Mutating a minibinder against an Enterobacterales acyltransferase

The target is an acyltransferase from Enterobacterales.

Target sequence, possibly one domain of the protein: EFLPNTRISNSAVVFARERLDVEDHVFIGHFSVLDATYGLRIGEGCQIGFFTGVFTHSSHAAIRLYGREYVNVPHKQAYFTAPVEIGRYCFIGAHATLLPGTRLGKGSVVSAYSLVQG

Starting binder sequence: GDEAFQDLMYELFNLVEKMKKNGEKDADNKELEKAIKKIAKQAIKDAKEDGEYEELKDELKELSGDGKEEFSDEELEKLIQKQLRIFYQIFANI

Here is the predicted structure of the unmutated complex.
């Protein structure tokens, strides 16, 4: 159960809820996905927009996006997993995607439709 | 109540994960389209029951960007479907 001033929309989806650590005064908009499979922490006062994806595991997409040499790799074991840490008072715009291993410092602003890594 | 919506969303993401593993193209997946349609219908129903209908409508209007002031429930369903396709496409490519 979430802290009393935190609101996660009923249409938001949480994977591995037992590994989700959400502080108070957090808002998470409709249709957002919170993948806590490998650990997800969301600091106080964060606002996360609609259709946002926060992923702690990715089957191959992050590697294909940033590792162009992997386009023809026959090895399908390039599976990226890492926790995500979102610092206090961050704003994350609609349709933003946070990839495994993302660490946002206090007060970060992620533009709508952004892809964030690291 | 909210369990039904969550089950539909889990189904969508499981389908996307399966497609990513198999290299399937999203444009040809009728199962995904059925899931998206079910989610859109359930979302409007739940938003009305939960008192979140106006918030959902306002955000969808903003995301649509077409300046239209009034939407029927059917039109809102189509907007949700469009936004889910955008979201799914981003997810499928990461």
């Amino acid at each position: 159960e979430f802290l009393p001033n935190t609101r996660i929309s009923n249409s938001a989806v949480v994977f591995a809820r037992e590994r989700l650590d959400v502080e108070d005064h957090v808002f998470i908009g409709h249709f957002s996905v919170l993948d806590a499979t490998y650990g997800l922490r969301i600091g106080e006062g964060c606002q996360i927009g609609f259709f946002t994806g926060v992923f702690t595991h990715s089957s191959h997409a992050a590697i294909r996006l940033y590792g162009r040499e992997y386009v023809n790799v026959p090895h399908k074991q390039a599976y990226f997993t890492a926790p995500v840490e979102i610092g206090r008072y961050c704003f994350i715009g609609a349709h933003a995607t946070l990839l495994p291993g993302t660490r946002l410092g206090k007060g970060s602003v992620v533009s709508a439709y952004s892809l964030v890594q690291g | 109540g909210d369990e039904a919506f969550q089950d539909l969303m889990y189904e969508l993401f499981n389908l996307v994960e399966k497609m990513k593993k198999n290299g399937e193209k999203d444009a040809d997946n009728k199962e995904l389209e059925k899931a998206i349609k079910k989610i859109a219908k359930q979302a409007i129903k739940d938003a009305k029951e939960d008192g979140e209908y106006e918030e959902l409508k306002d955000e969808l209007k903003e995301l649509s960007g077409d300046g239209k002031e009034e939407f029927s429930d059917e039109e809102l369903e189509k907007l949700i479907q469009k936004q889910l396709r955008i979201f799914y496409q981003i997810f499928a490519n990461i």

All structures and binding effects described here are predicted by computation, and none has been measured.

1. The first round tests p.Leu56Ile in the binder's helix 3, where leucine only grazes the target's Phe31 and Phe50. The mutation is predicted to be beneficial, and this design becomes the parent. Isoleucine rests against the target's His30, and the binder's Ile94 gains a backbone hydrogen bond to target Ser59. Branching closer to the backbone probably suits this patch of rings better while keeping the position hydrophobic.

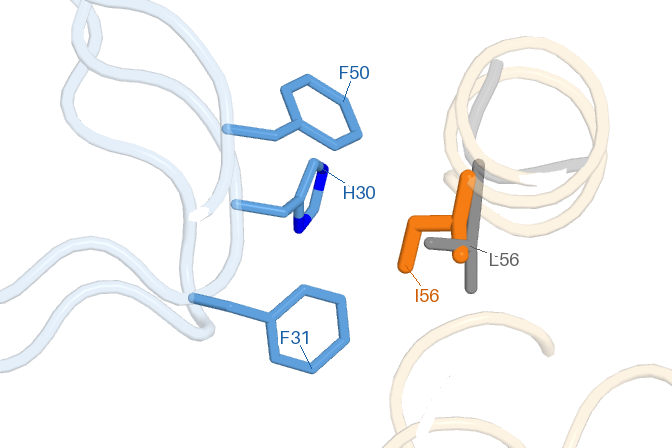
Binder mutation p.Leu56Ile with target His30, Phe31 and Phe50; close-ups show the old side chain in gray, the new one in orange and target residues in blue. Dashes in these pictures mark polar contacts in a single prediction; the discussion ignores those that don't recur across predictions.

2. Next is p.Asp46Glu in helix 2, where the aspartate has no lasting contact with the target. The prediction is neutral, so the parent stays. Glutamate finds no steady partner either, and an extra methylene with the same charge presumably matters little here.

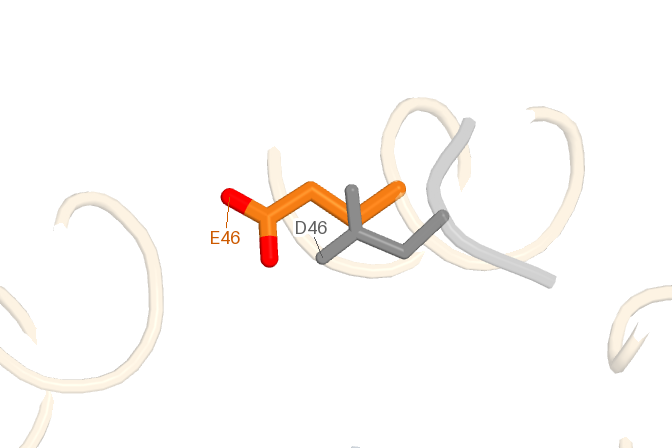
The site of p.Asp46Glu, with no target residue near enough to draw.

3. In helix 4, p.Ile86Leu replaces a side chain lying against the target's His95. This is predicted to be neutral and is not kept. Leucine only brushes the histidine, which suggests that a snug fit here contributes little.

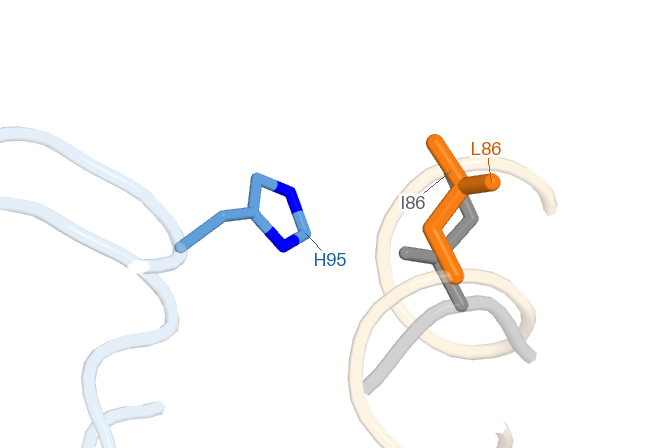
The p.Ile86Leu mutation beside target His95.

4. This round combines p.Ile80Leu + p.Asn93Asp, both in helix 4. Ile80 contacts the target's Phe31, while Asn93 skims target Ala61 and Ala62. The pair is predicted to be neutral, leaving the parent unchanged. Leu80 reaches both Phe31 and Phe51 of the target, and binder Ile56 also meets Phe31, while Asp93 stays as peripheral as the asparagine. The added contacts bring no net gain, though the two mutations could be offsetting each other.

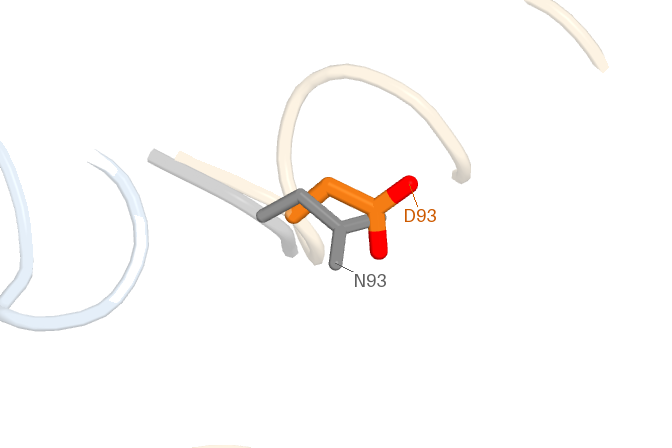
The site of p.Asn93Asp, with no target residue close enough to show.

5. With p.Glu59Val, helix 3 exchanges a glutamate that leans on the target's Phe50. The result is predicted to be neutral, and the mutation is dropped. Valine holds the same contact, so the charge seems dispensable. Elsewhere, binder Glu52 hydrogen-bonds to the backbone of target Asn10, Glu55 to target His30, and Ile56 meets target Phe31, but Ile94 loses its bond to target Ser59.

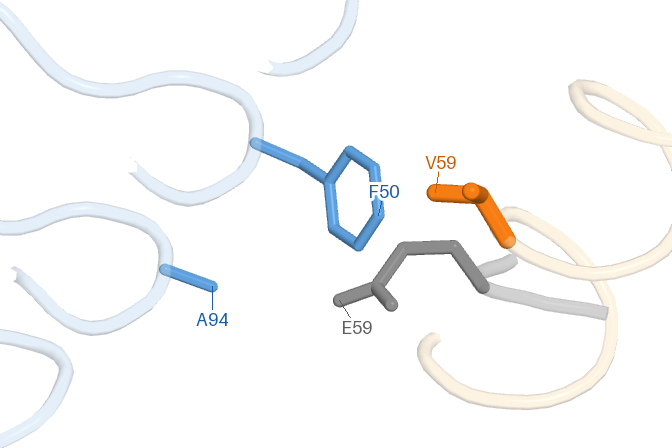
The p.Glu59Val mutation with target Phe50 and Ala94.

6. The binder's Ile86, next to the target's His95, now becomes histidine in p.Ile86His. A neutral effect is predicted, and the parent keeps isoleucine. The new ring touches both His95 and Tyr113 of the target. With aliphatic and polar aromatic side chains faring alike, this looks like a tolerant position.

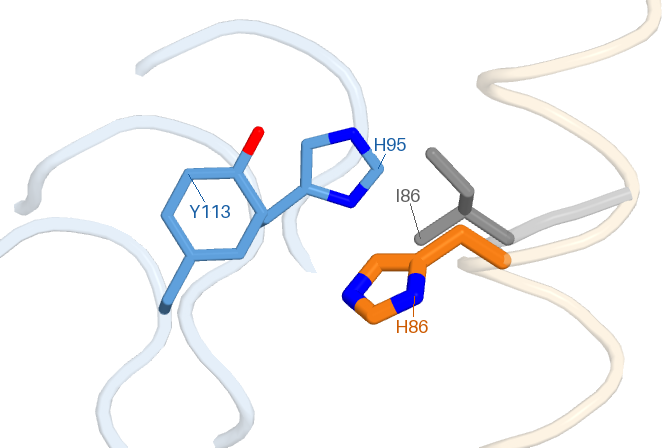
The p.Ile86His mutation with target His95 and Tyr113.

7. Here the mutations are p.Gln83Val + p.Ile94Leu. Gln83, in helix 4, lies against the target's Phe51 and hydrogen-bonds to its His95. Ile94, the binder's last residue, contacts target Phe55, Ala62 and Leu99 and bonds through its backbone to Ser59. The combination is predicted to be strongly deleterious and is discarded. The variant cannot be placed on the target with confidence, so its contacts are unknown. Valine cannot make glutamine's side-chain hydrogen bond, and leucine may fit the terminal site differently, but either or both could be responsible.

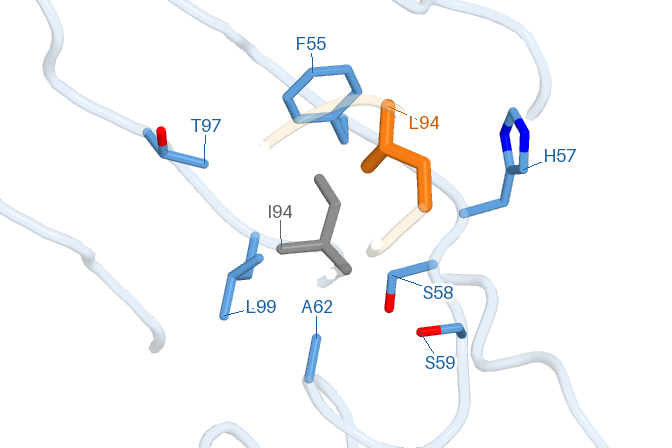
The p.Ile94Leu variant laid onto the parent's pose, with target Phe55, His57, Ser58, Ser59, Ala62, Thr97 and Leu99.

8. In helix 3, p.Glu55Gln alters a residue that forms a salt bridge with the target's Arg7 and rests on its His30. The change is predicted to be neutral and is not carried forward. Glutamine makes only glancing contact with target Phe27 and Phe50, while binder Met9 picks up target Phe31. This salt bridge appears expendable in this parent, perhaps because binder Glu52 also pairs with Arg7.

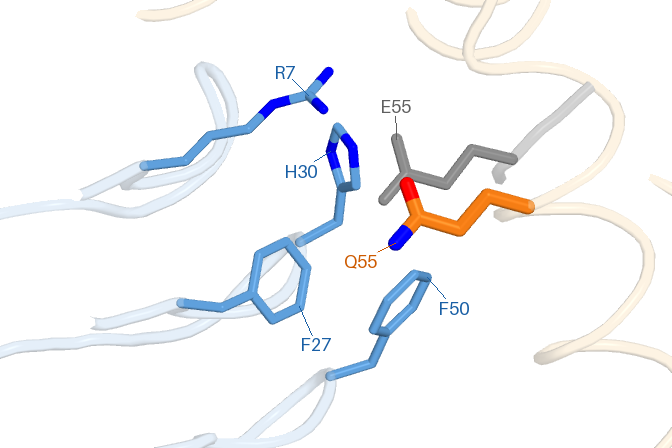
The p.Glu55Gln mutation with target Arg7, Phe27, His30 and Phe50.

9. Two nearby acids change in p.Asp50Asn + p.Glu52Asp. Asp50, in helix 2, hydrogen-bonds to the target's Asn10. Glu52, in helix 3, makes a salt bridge to target Arg7 and both touches and hydrogen-bonds to His30. Together the mutations are predicted to be beneficial, giving a new parent. Asp52 takes over the bond to Asn10 and stays against His30, while Asn50 hardly reaches Asn10. Binder Glu55 gains a hydrogen bond to His30, and Ile56 meets target Phe31. A shorter acid and less crowded negative charge may let this polar cluster settle, but neither mutation can be credited alone.

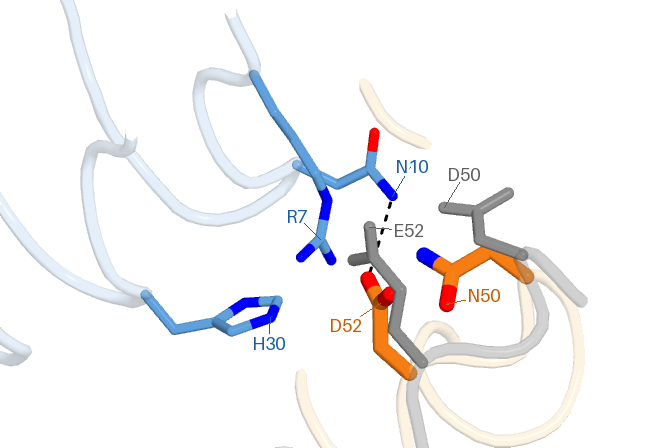
The p.Glu52Asp + p.Asp50Asn pair with target Arg7, Asn10 and His30.

10. In helix 1, p.Lys21Ala shortens a lysine with no consistent target contact. It is predicted to be neutral, so lysine remains. Alanine comes up against the target's Tyr70, but such a small contact at the rim probably adds little.

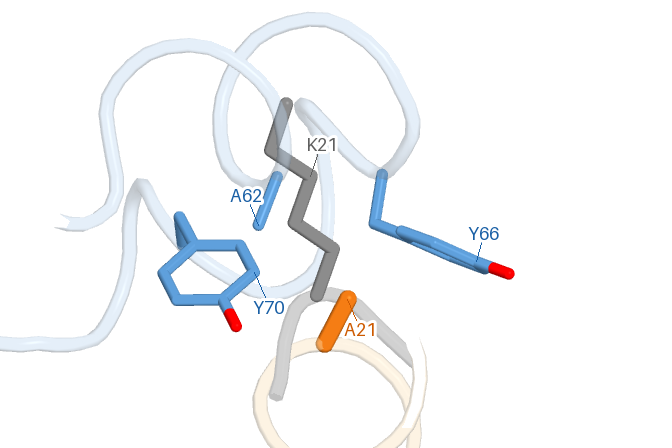
The p.Lys21Ala mutation with target Ala62, Tyr66 and Tyr70, the parent laid onto the new pose.

11. This round makes p.Ile94Arg at the binder's C-terminus. The isoleucine sits against the target's Phe55 and Leu99, with backbone hydrogen bonds to Ser59 and His60. The mutation is predicted to be deleterious and is rejected. Arginine contacts target Phe55, His57 and Ser58, bonds to the His57 backbone and retains a bond to Ser59. However, it loses Leu99 and the backbone-to-backbone pairing with Ser59 and His60. A long, charged chain seems a poor substitute for isoleucine's compact hydrophobic fit.

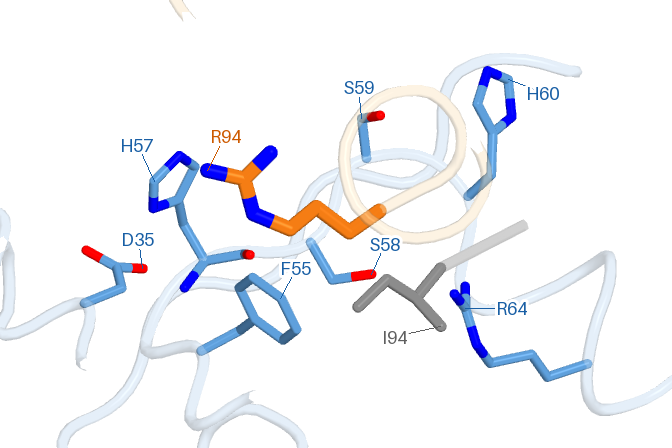
The p.Ile94Arg mutation with target Asp35, Phe55, His57, Ser58, Ser59, His60 and Arg64.

12. The binder's Glu59, still against the target's Phe50, becomes aromatic in p.Glu59Tyr. The predicted effect is neutral, and the parent stands. Tyrosine spreads across target Phe50, Phe51 and Ala94 and hydrogen-bonds to His95, while binder Phe87 gains target Phe55. Meanwhile, binder Leu63 loses Phe51 and Ile86 loses His95. The larger ring seems to take over its neighbours' contacts with little overall profit.

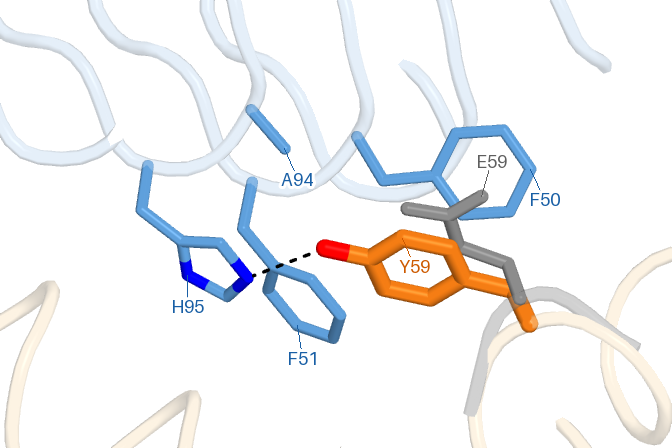
The p.Glu59Tyr mutation with target Phe50, Phe51, Ala94 and His95.

13. Helix 3 receives p.Asp52Ser + p.Glu55Tyr. Both acids touch the target's His30; Asp52 also hydrogen-bonds to target Asn10, while Glu55 bonds to His30 and forms a salt bridge with Arg7. This pair is predicted to be strongly deleterious and is set aside. The binder shifts on the target: Ser52 only grazes His30 and Phe31, Tyr55 and Ile56 lie against target Phe50, and Ile94 loses target Phe55. Since glutamine at 55 is tolerated in round 8, the cause may be losing both acids at once or adding tyrosine's bulk.

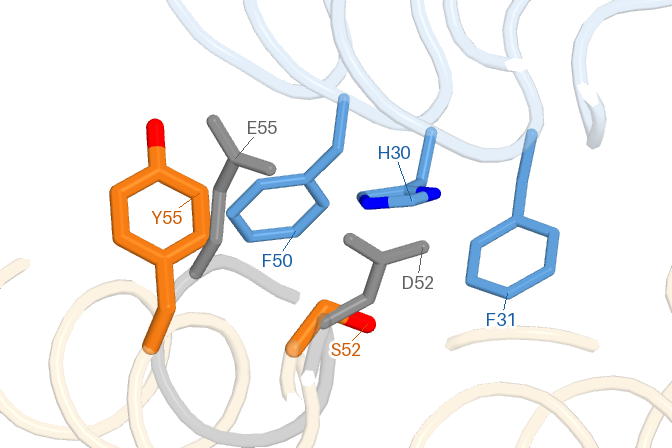
The p.Glu55Tyr + p.Asp52Ser pair with target His30, Phe31 and Phe50, the parent laid onto the new pose.

14. Next comes p.Glu55Ala + p.Ile94Thr. Glu55 engages the target's Arg7 and His30, and Ile94 contacts target Phe55 and Leu99 while its backbone bonds to Ser59 and His60. The prediction is strongly deleterious, and neither mutation is kept. Ala55 scarcely reaches target Phe50, and Thr94 has only faint contact with target Ser58, Ser59, Ala62 and Leu99. Binder Asp52 switches its hydrogen bond from target Asn10 to His30, Ile56 loses target Phe31, and Asp2 gains Asn10. Smaller side chains appear to loosen two separate patches, though their shares of the loss cannot be separated.

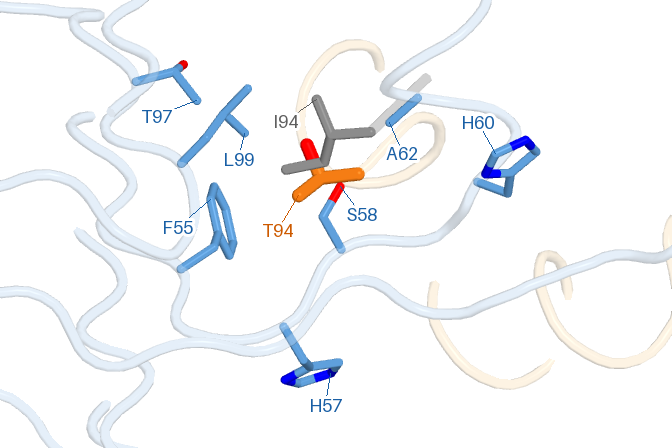
The p.Ile94Thr mutation with target Phe55, His57, Ser58, His60, Ala62, Thr97 and Leu99.

15. The pair p.Phe13His + p.Ile80Arg involves helices 1 and 4. Phe13 lies on the target's Phe15, Val33 and Phe55, and Ile80 on its Phe31. The outcome is predicted to be strongly deleterious, so the parent is retained. No reliable binding arrangement emerges. Both mutations put polar groups against hydrophobic surface, a plausible reason for the loss, although neither is tested alone.

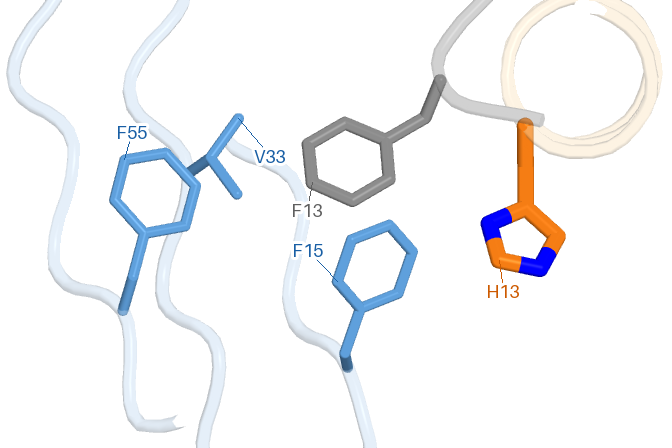
The p.Phe13His variant laid onto the parent's pose, with target Phe15, Val33 and Phe55.

16. Early in helix 1, p.Phe5Ser replaces a ring that contacts the target's Ser11 and Phe31. It is predicted to be beneficial, and the variant becomes the parent. Serine keeps the Ser11 contact, while binder Met9 and Ile39 now meet Phe31. Binder Asp52 moves its hydrogen bond from target Asn10 to His30, and Glu55 lets go of His30. The phenylalanine may have been crowding Phe31, which can now nestle among other hydrophobic side chains.

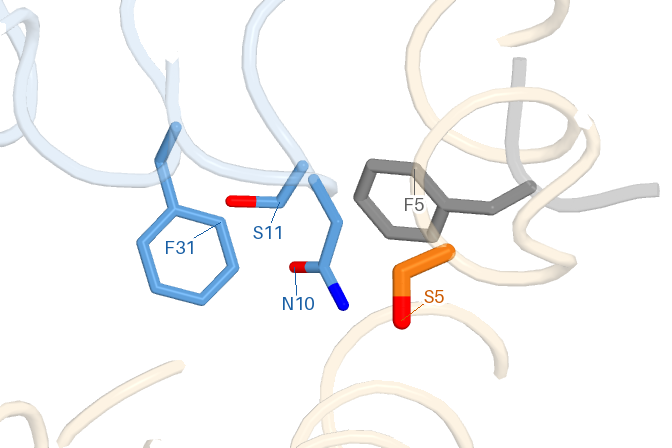
The p.Phe5Ser mutation with target Asn10, Ser11 and Phe31.

17. This round tries p.Met9Trp + p.Glu59Val. Met9, in helix 1, touches the target's Phe31, and Glu59 its Phe50. The combination is predicted to be deleterious and goes no further. Val59 keeps Phe50, but Trp9 contacts target Val13 and Val33 instead of Phe31. Binder Gln6 and Tyr10 lose their hydrogen bonds to the backbone of target Ala12 and Val14, and Tyr10 cedes target Val13 as Gln6 gains it. Binder Asn50 and Asp52 pick up target Asn10. Valine at 59 is neutral in round 5, on an earlier parent, so suspicion falls on tryptophan's bulk disturbing helix 1.

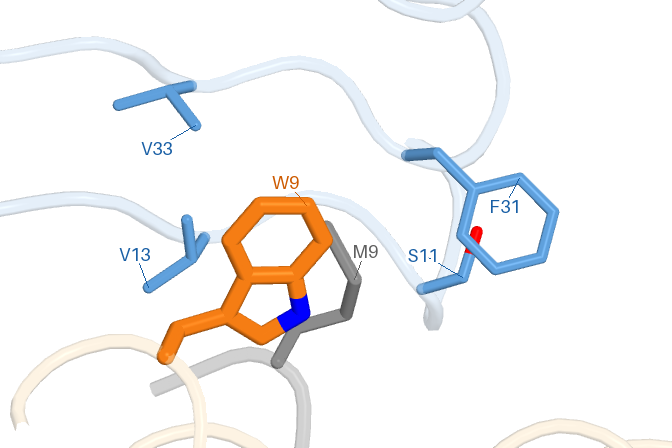
The p.Met9Trp mutation with target Ser11, Val13, Phe31 and Val33.

18. With p.Phe13Trp, helix 1 changes the ring that sits against the target's Phe15 and Val33. This is predicted to be neutral, and phenylalanine stays. Tryptophan contacts the same residues, suggesting that the site has room for a larger aromatic but offers no reward for it.

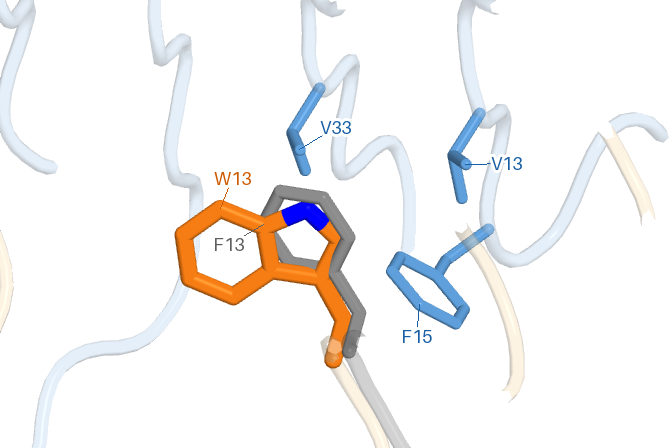
The p.Phe13Trp mutation with target Val13, Phe15 and Val33.

The best design is the parent from round 16, carrying p.Phe5Ser + p.Asp50Asn + p.Glu52Asp + p.Leu56Ile. It is predicted to be a large improvement on the start, and its interface is modelled with confidence.

Final binder sequence: GDEASQDLMYELFNLVEKMKKNGEKDADNKELEKAIKKIAKQAIKDAKENGDYEEIKDELKELSGDGKEEFSDEELEKLIQKQLRIFYQIFANI

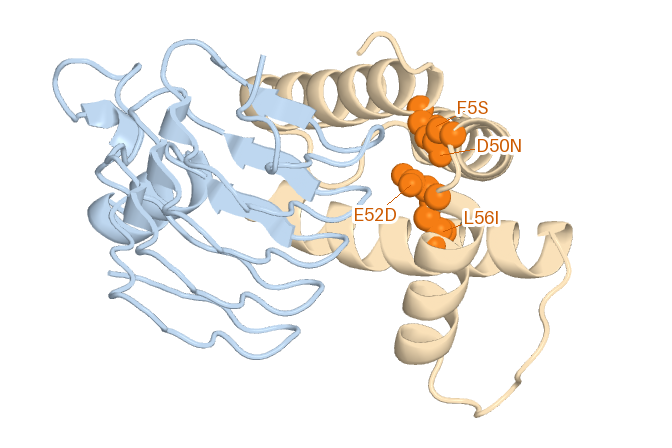
The whole final complex, with the target in pale blue, the binder in pale orange and side chains that differ from the start as orange spheres.

The predictions favor a binder that covers the target's aromatic face with well-fitted hydrophobic side chains. Binder Met9, Ile39, Ala43, Ile80 and Leu84 surround target Phe31, helped apparently by a small residue at position 5. Binder Leu60, Leu63, Gln83, Leu84 and Phe87 cover target Phe51, and Ile56 spans His30 and Phe50. At binder position 13, phenylalanine or tryptophan suits target Phe15 and Val33. Binder Phe91 and Ile94 meet target Phe55, with Ile94 also reaching Leu99 and pairing its backbone with His60. No tested design improves on isoleucine there, though only arginine is tried alone.

Around this core, the models favor asparagine at binder position 50 together with aspartate at 52, and the final Asp52 and Glu55 both form salt bridges with target Arg7. They also retain hydrogen bonds from binder Gln6 and Tyr10 to the target backbone, and from Gln83 to target His95. Binder positions 21, 46, 59 and 86 tolerate the substitutions tried individually, without gain. The predictions argue against arginine at 94 and, less certainly because these come from paired mutations, against bulk at 9, polar residues at 13 and 80, removing both acids at 52 and 55, and changing 94 together with 83 or 55.